# Interface mutations in a minibinder designed against a flavodoxin-like protein

The target was a flavodoxin-like domain-containing protein from Actinomycetes.

Target sequence: MIIHVLFGTESGNAELVASDIADALQDEHDVHVDDLTDAVDDIGSADLTLIVCSTHGEGDLPQSAVPFVDALHADRPDLTGLTFAILGLGDSSYPNYSKGSEHVEVLLRELGASRIGEYGRHDANGRSDPSDVGVEWARSVIETRALVNKHT

Starting binder sequence: GPGLTPAERAAEQKRNHVRMRANIRQVIPIKRIVRAAEAALAAGRPLREPDRRRIRELIGPVEGLLVDAEELRDPDSVYVYELLIARLEELAR

All structures, gains, losses and neutral effects described here are computational estimates, not measurements.

## Helix 3 and the middle of helix 1

Trial 1 combined S77E and L83K in the binder's helix 3, and the variant underperformed the parent sequence in silico. Binder S77 had grazed target N13, and E77 made similarly marginal contact with target S11 and N13. Binder L83 had rested against target D129. K83 kept that contact and added salt bridges to target D129 and D132, so extra charge pairing did not guarantee a better design. The new glutamate may have been unwelcome near an acidic target, but neither mutation was tested alone, and both were dropped.

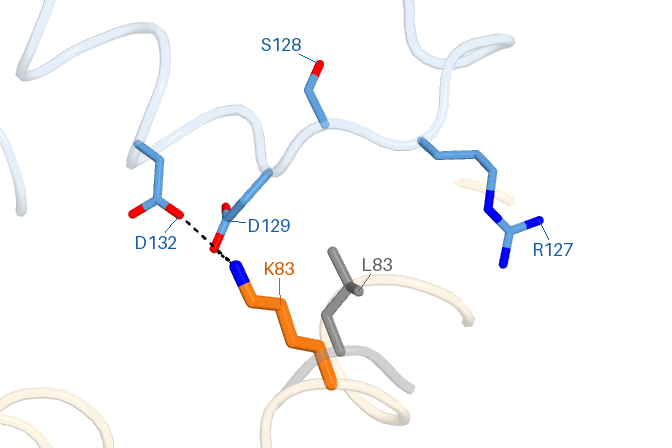
L83K is shown near target D129 and D132, with the old side chain in gray, the new one in orange and target residues in blue. These views use one predicted model apiece and draw its polar contacts as dashes; the text goes by what most predictions agree on, which may be fewer bonds.

In trial 2, K31L and L83V together underperformed by a wide margin and were discarded. Binder K31, in helix 1, had lain against target L16 and D20, formed salt bridges with target D20 and D129, and hydrogen-bonded to target S131. Leucine can make none of those polar interactions, and valine at binder position 83 offers less reach toward target D129. The variant could not be placed reliably on the target, so its contacts were unknown.

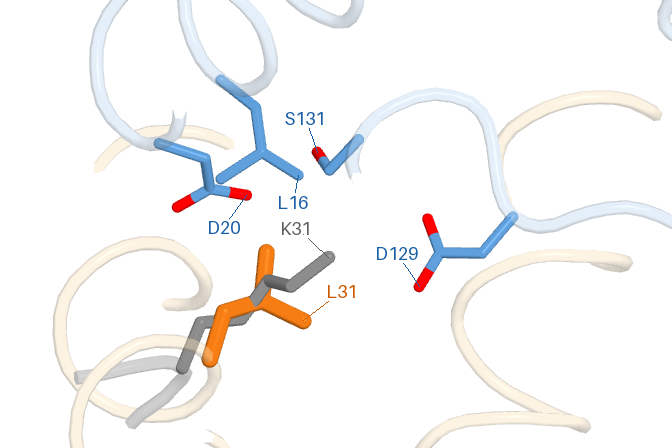
K31L is overlaid on the parent's pose, beside target L16, D20, D129 and S131.

Trial 3 tested K31L alone, which also greatly underperformed and gave no dependable binding mode. This mutation was therefore damaging even without L83V. Lysine probably suited the site because its hydrocarbon stem could lie against target L16 while its charged tip reached nearby carboxylates. K31 was retained.

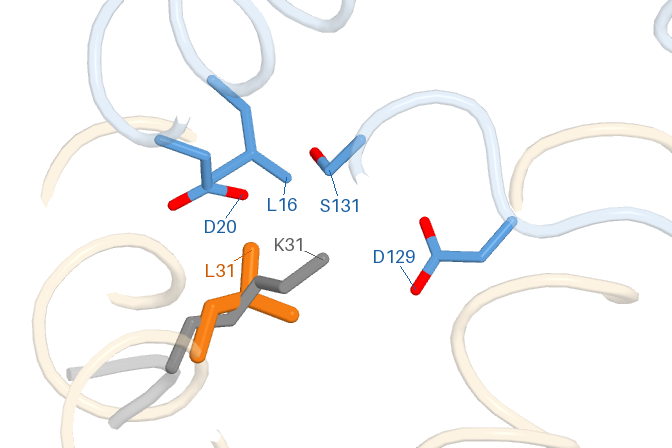
The single mutation K31L is superimposed on the parent's pose among target L16, D20, D129 and S131.

The I24L variant of trial 4 performed on a par with the parent sequence and was not adopted. Binder I24 had contacted target G12 and L16, whereas L24 contacted target G12 and N13. Binder K31 lost its packing against target L16, but binder D76 was no longer close to the like-charged target D91. These small changes may have offset one another.

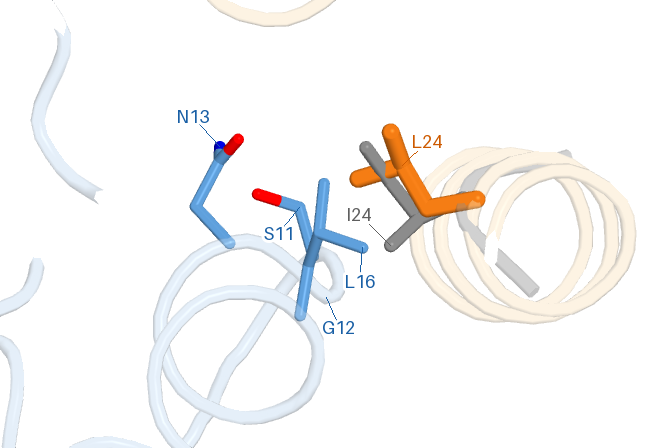
I24L is shown with target S11, G12, N13 and L16.

## The helix 1 arginines and the periphery

Trial 5 paired R21A with R32G and underperformed severely in silico. Binder R21 had packed against target T9 and S11 and formed salt bridges with target E15 and D35, while binder R32 had paired with target D23. No reliable pose emerged for the variant, which was rejected. Removing positive charges from an acidic interface was a plausible cause, and glycine may also have loosened the helix, but the two mutations' effects could not be separated.

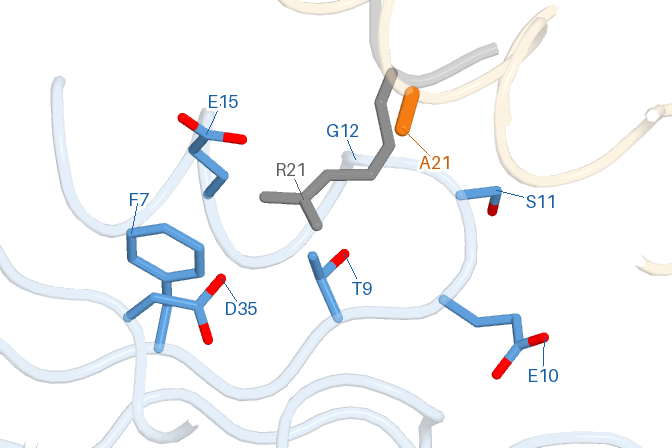
R21A is shown with target residues including T9, S11, E15 and D35.

With R21S and R35T, the variant in trial 6 underperformed the parent sequence and was set aside. Binder S21 made hydrogen bonds to the backbone of target S11 and G12 but lacked the arginine's salt bridges. Binder R35 had paired with target D20 and D132, whereas T35 found no stable partner. The new hydrogen bonds apparently did not make up for the ion pairs lost across the two sites.

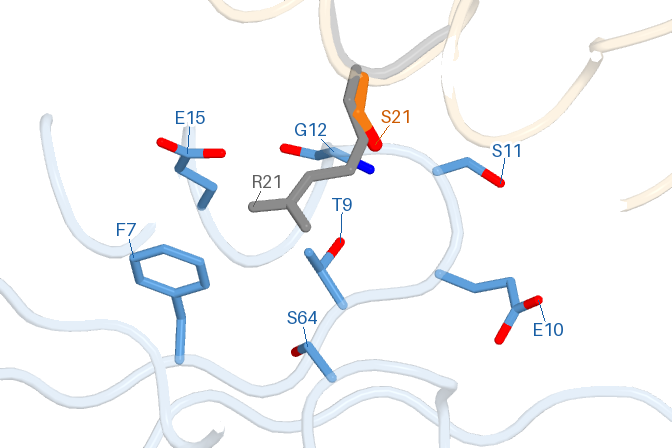
R21S is shown near target T9, S11, G12 and E15.

Trial 7 introduced E90R in helix 3, and this variant outperformed the parent sequence in silico. Neither side chain contacted the target consistently, and the only contact gained was packing between binder R21 and target E10. The contacts thus explained little, although a more positive binder may have been better attracted to the acidic surface at long range. E90R was carried forward into the parent sequence.

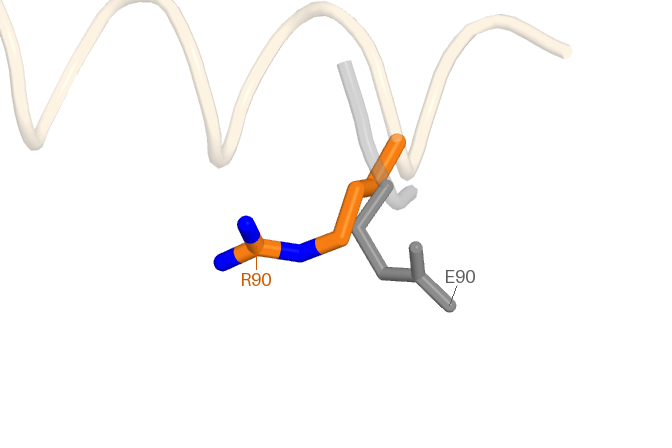
E90R is shown with no target residue close enough to draw.

In trial 8, E71Q in helix 2 left performance essentially unchanged. Binder position 71 had no persistent target contact as either glutamate or glutamine. Removing a negative charge away from the interface was evidently not always enough to help, and E71 stayed.

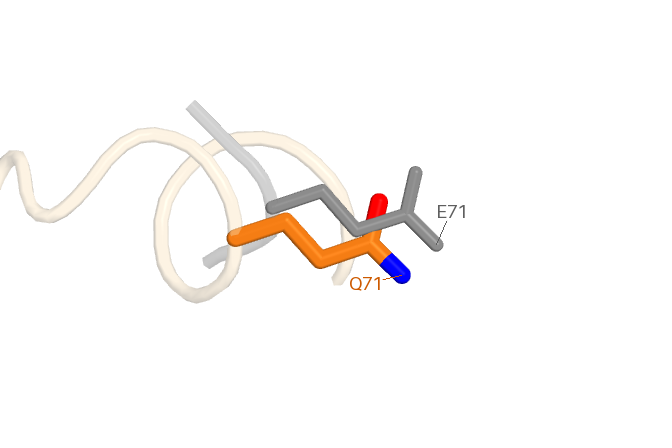
E71Q is shown without target residues, as none lies nearby.

R21D, the sole mutation in trial 9, underperformed heavily and was rejected. Binder R21 had lain along target T9, E10 and S11 while pairing with target E15 and D35. The aspartate lost all of these contacts and placed a negative charge near target E15. Together with the alanine and serine variants, this suggested that the site favored a long, positively charged side chain.

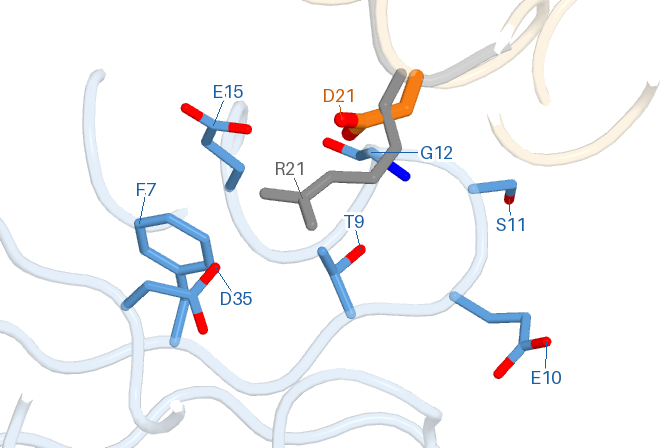
R21D is shown with target residues including T9, E10, S11, E15 and D35.

Trial 10 made the mutation R35L, which also underperformed by a large margin. In the current parent sequence, binder R35 packed against target D20 and formed salt bridges with target D20 and D23. Leucine made no lasting contact, and binder K31 lost its packing against target L16. Like threonine before it, leucine had no charge to offer these aspartates, which probably contributed to the decline. R35 was kept.

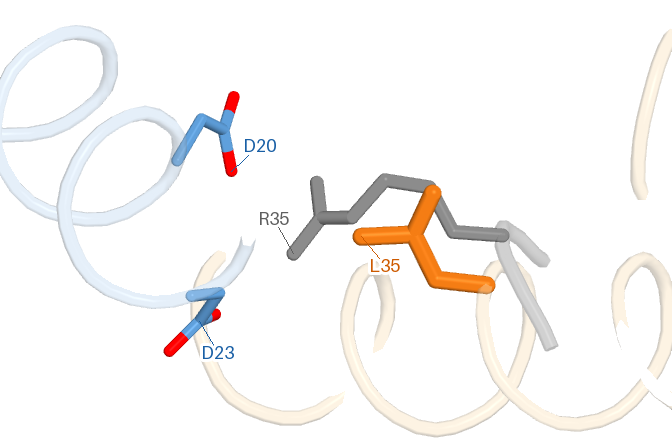
R35L is shown beside target D20 and D23.

## Along helix 1, from target L16 to target Q63

The combination of V27M and K31S underperformed in trial 11 and was not retained. Binder V27 had packed against target L16, which M27 only brushed. Binder S31 hydrogen-bonded to target D20 but gave up the lysine's packing, its salt bridge and its hydrogen bond to target S131. Meanwhile, binder R35 exchanged target D23 for target D129 and D132. The decline was milder than with K31L, possibly because serine preserved a polar contact, though the parent sequence differed and V27M confounded the comparison.

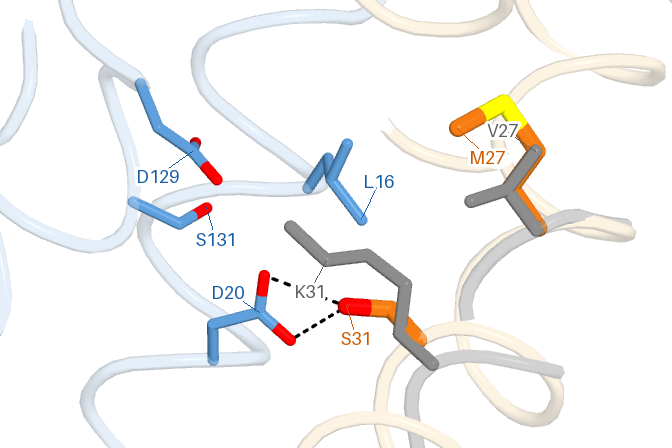
K31S and V27M are shown with target L16, D20, D129 and S131.

Trial 12 combined K14R with M20S, and the pair outperformed the parent sequence in silico. Binder K14 had lacked a stable contact, while R14 lightly touched target Q63. Binder S20 preserved methionine's packing against target S11 and added a hydrogen bond to that residue's backbone, an interaction well suited to a small hydroxyl side chain beside a loop.

Neighboring contacts also shifted. Binder Q13 gained a backbone hydrogen bond to target Q63, and binder H17 packed against the same residue while moving its hydrogen bond to the backbone of target E10. Binder R21 no longer packed against target E10 or S11. The benefit may have come from this rearrangement and could not be assigned to either mutation alone. Both joined E90R in the parent sequence.

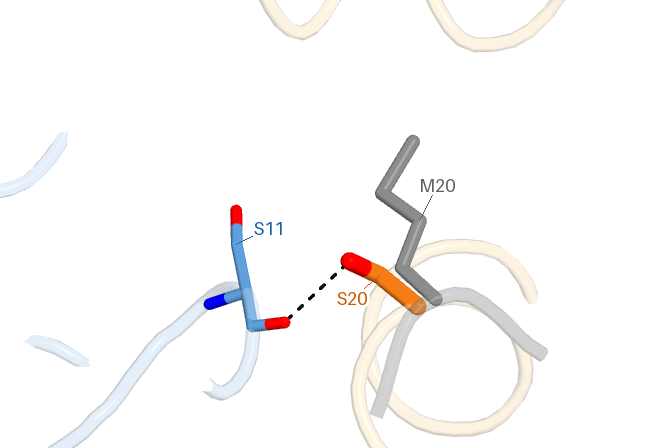
M20S is shown next to target S11.

In trial 13, I30Q with E71Q underperformed drastically, and both were discarded. Neither binder position contacted the target steadily before or after mutation. Nevertheless, binder Q13 and H17 lost their contacts with target Q63, and H17 lost its hydrogen bond to the backbone of target E10. Because E71Q had been neutral in an earlier parent sequence, I30Q was the likelier cause. The isoleucine may have supported the binder's own hydrophobic packing, which a polar side chain could disturb.

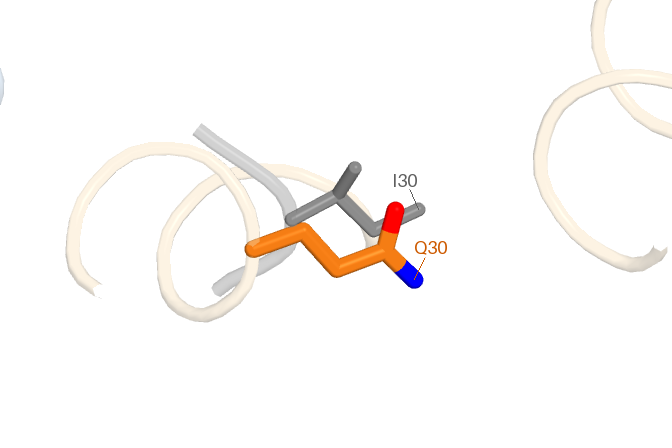
I30Q is shown with no target residue within drawing distance.

Trial 14 tested R14D with R87F, a variant that underperformed in silico and was dropped. Binder D14 still grazed target Q63, but binder Q13 and H17 lost hold of that residue, and the hydrogen bond from H17 returned to the side chain of target E10. In helix 3, binder R87 had formed a salt bridge with target D129, whereas F87 made no stable contact. Either mutation could have been responsible, and both made the binder less positive.

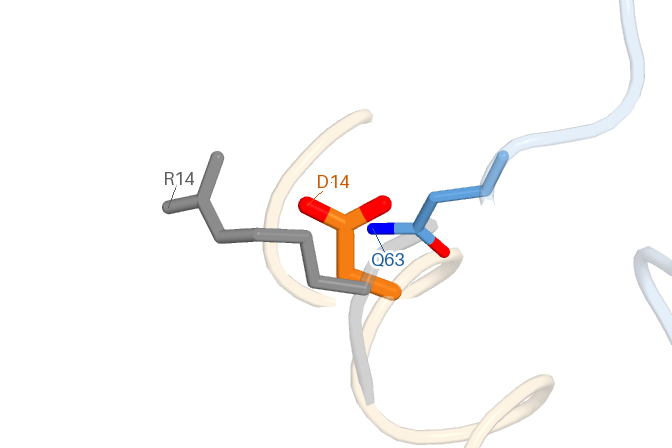
R14D is shown near target Q63.

Trial 15 revisited I24L, which this time underperformed the parent sequence and was not kept. As before, leucine contacted target G12 and N13 in place of G12 and L16. Binder R21 gained contacts with target S11 and G12, but binder Q13 and H17 lost theirs with target Q63, and H17 again left the backbone of target E10. The mutation may have become costly because it now disrupted interactions that the starting design had never made.

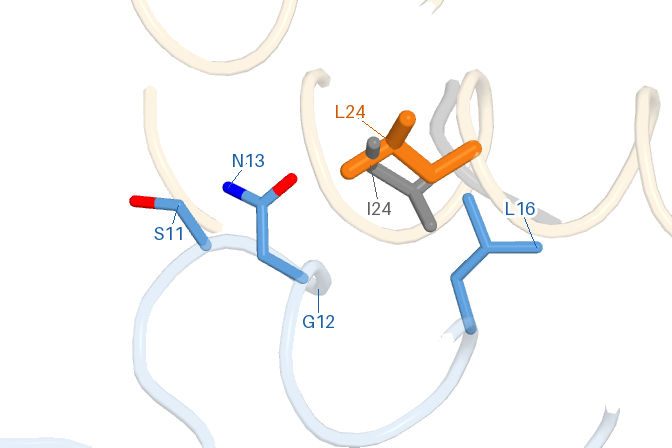
I24L is shown alongside target S11, G12, N13 and L16.

## The interface as a whole

The best design was that of trial 12, which carried K14R, M20S and E90R. It greatly outperformed the starting design in silico, and its interface was predicted with confidence.

Final binder sequence: GPGLTPAERAAEQRRNHVRSRANIRQVIPIKRIVRAAEAALAAGRPLREPDRRRIRELIGPVEGLLVDAEELRDPDSVYVYELLIARLERLAR

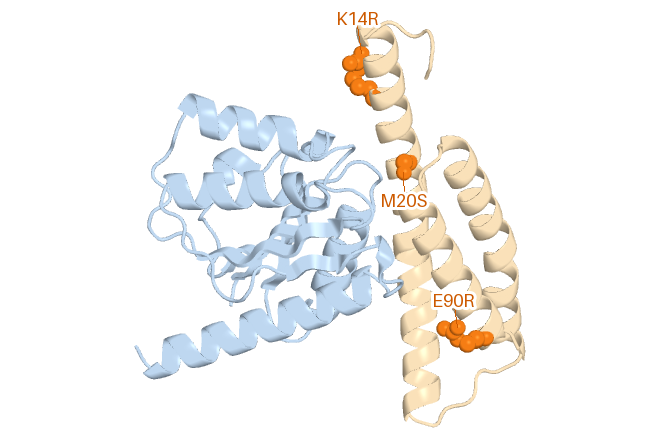
The whole final complex is shown with the target in pale blue, the binder in pale orange and the side chains introduced by K14R, M20S and E90R as orange spheres.

The predictions favored a binder that met this acidic surface with long, positively charged side chains. Single mutations gave the clearest support for binder R21 facing target E15 and D35, binder K31 facing target D20 and S131, and binder R35 facing target D20 and D23. Binder R25, R32 and R87 added salt bridges whose individual worth was not isolated.

Around target L16, the favored design kept the compact, branched hydrophobic residues I24 and V27, and binder L83 rested against target D129. Near target E10, S11 and Q63, it used polar contacts from binder Q13, H17 and the small S20, accompanied by R14. Arginine was also preferred to glutamate at binder position 90, outside the contact surface.

The predictions argued against an acidic residue at binder position 21, leucine at positions 31 and 35, and probably a polar residue at position 30. Once the contacts with target Q63 had formed, they disfavored even the conservative change from isoleucine to leucine at binder position 24.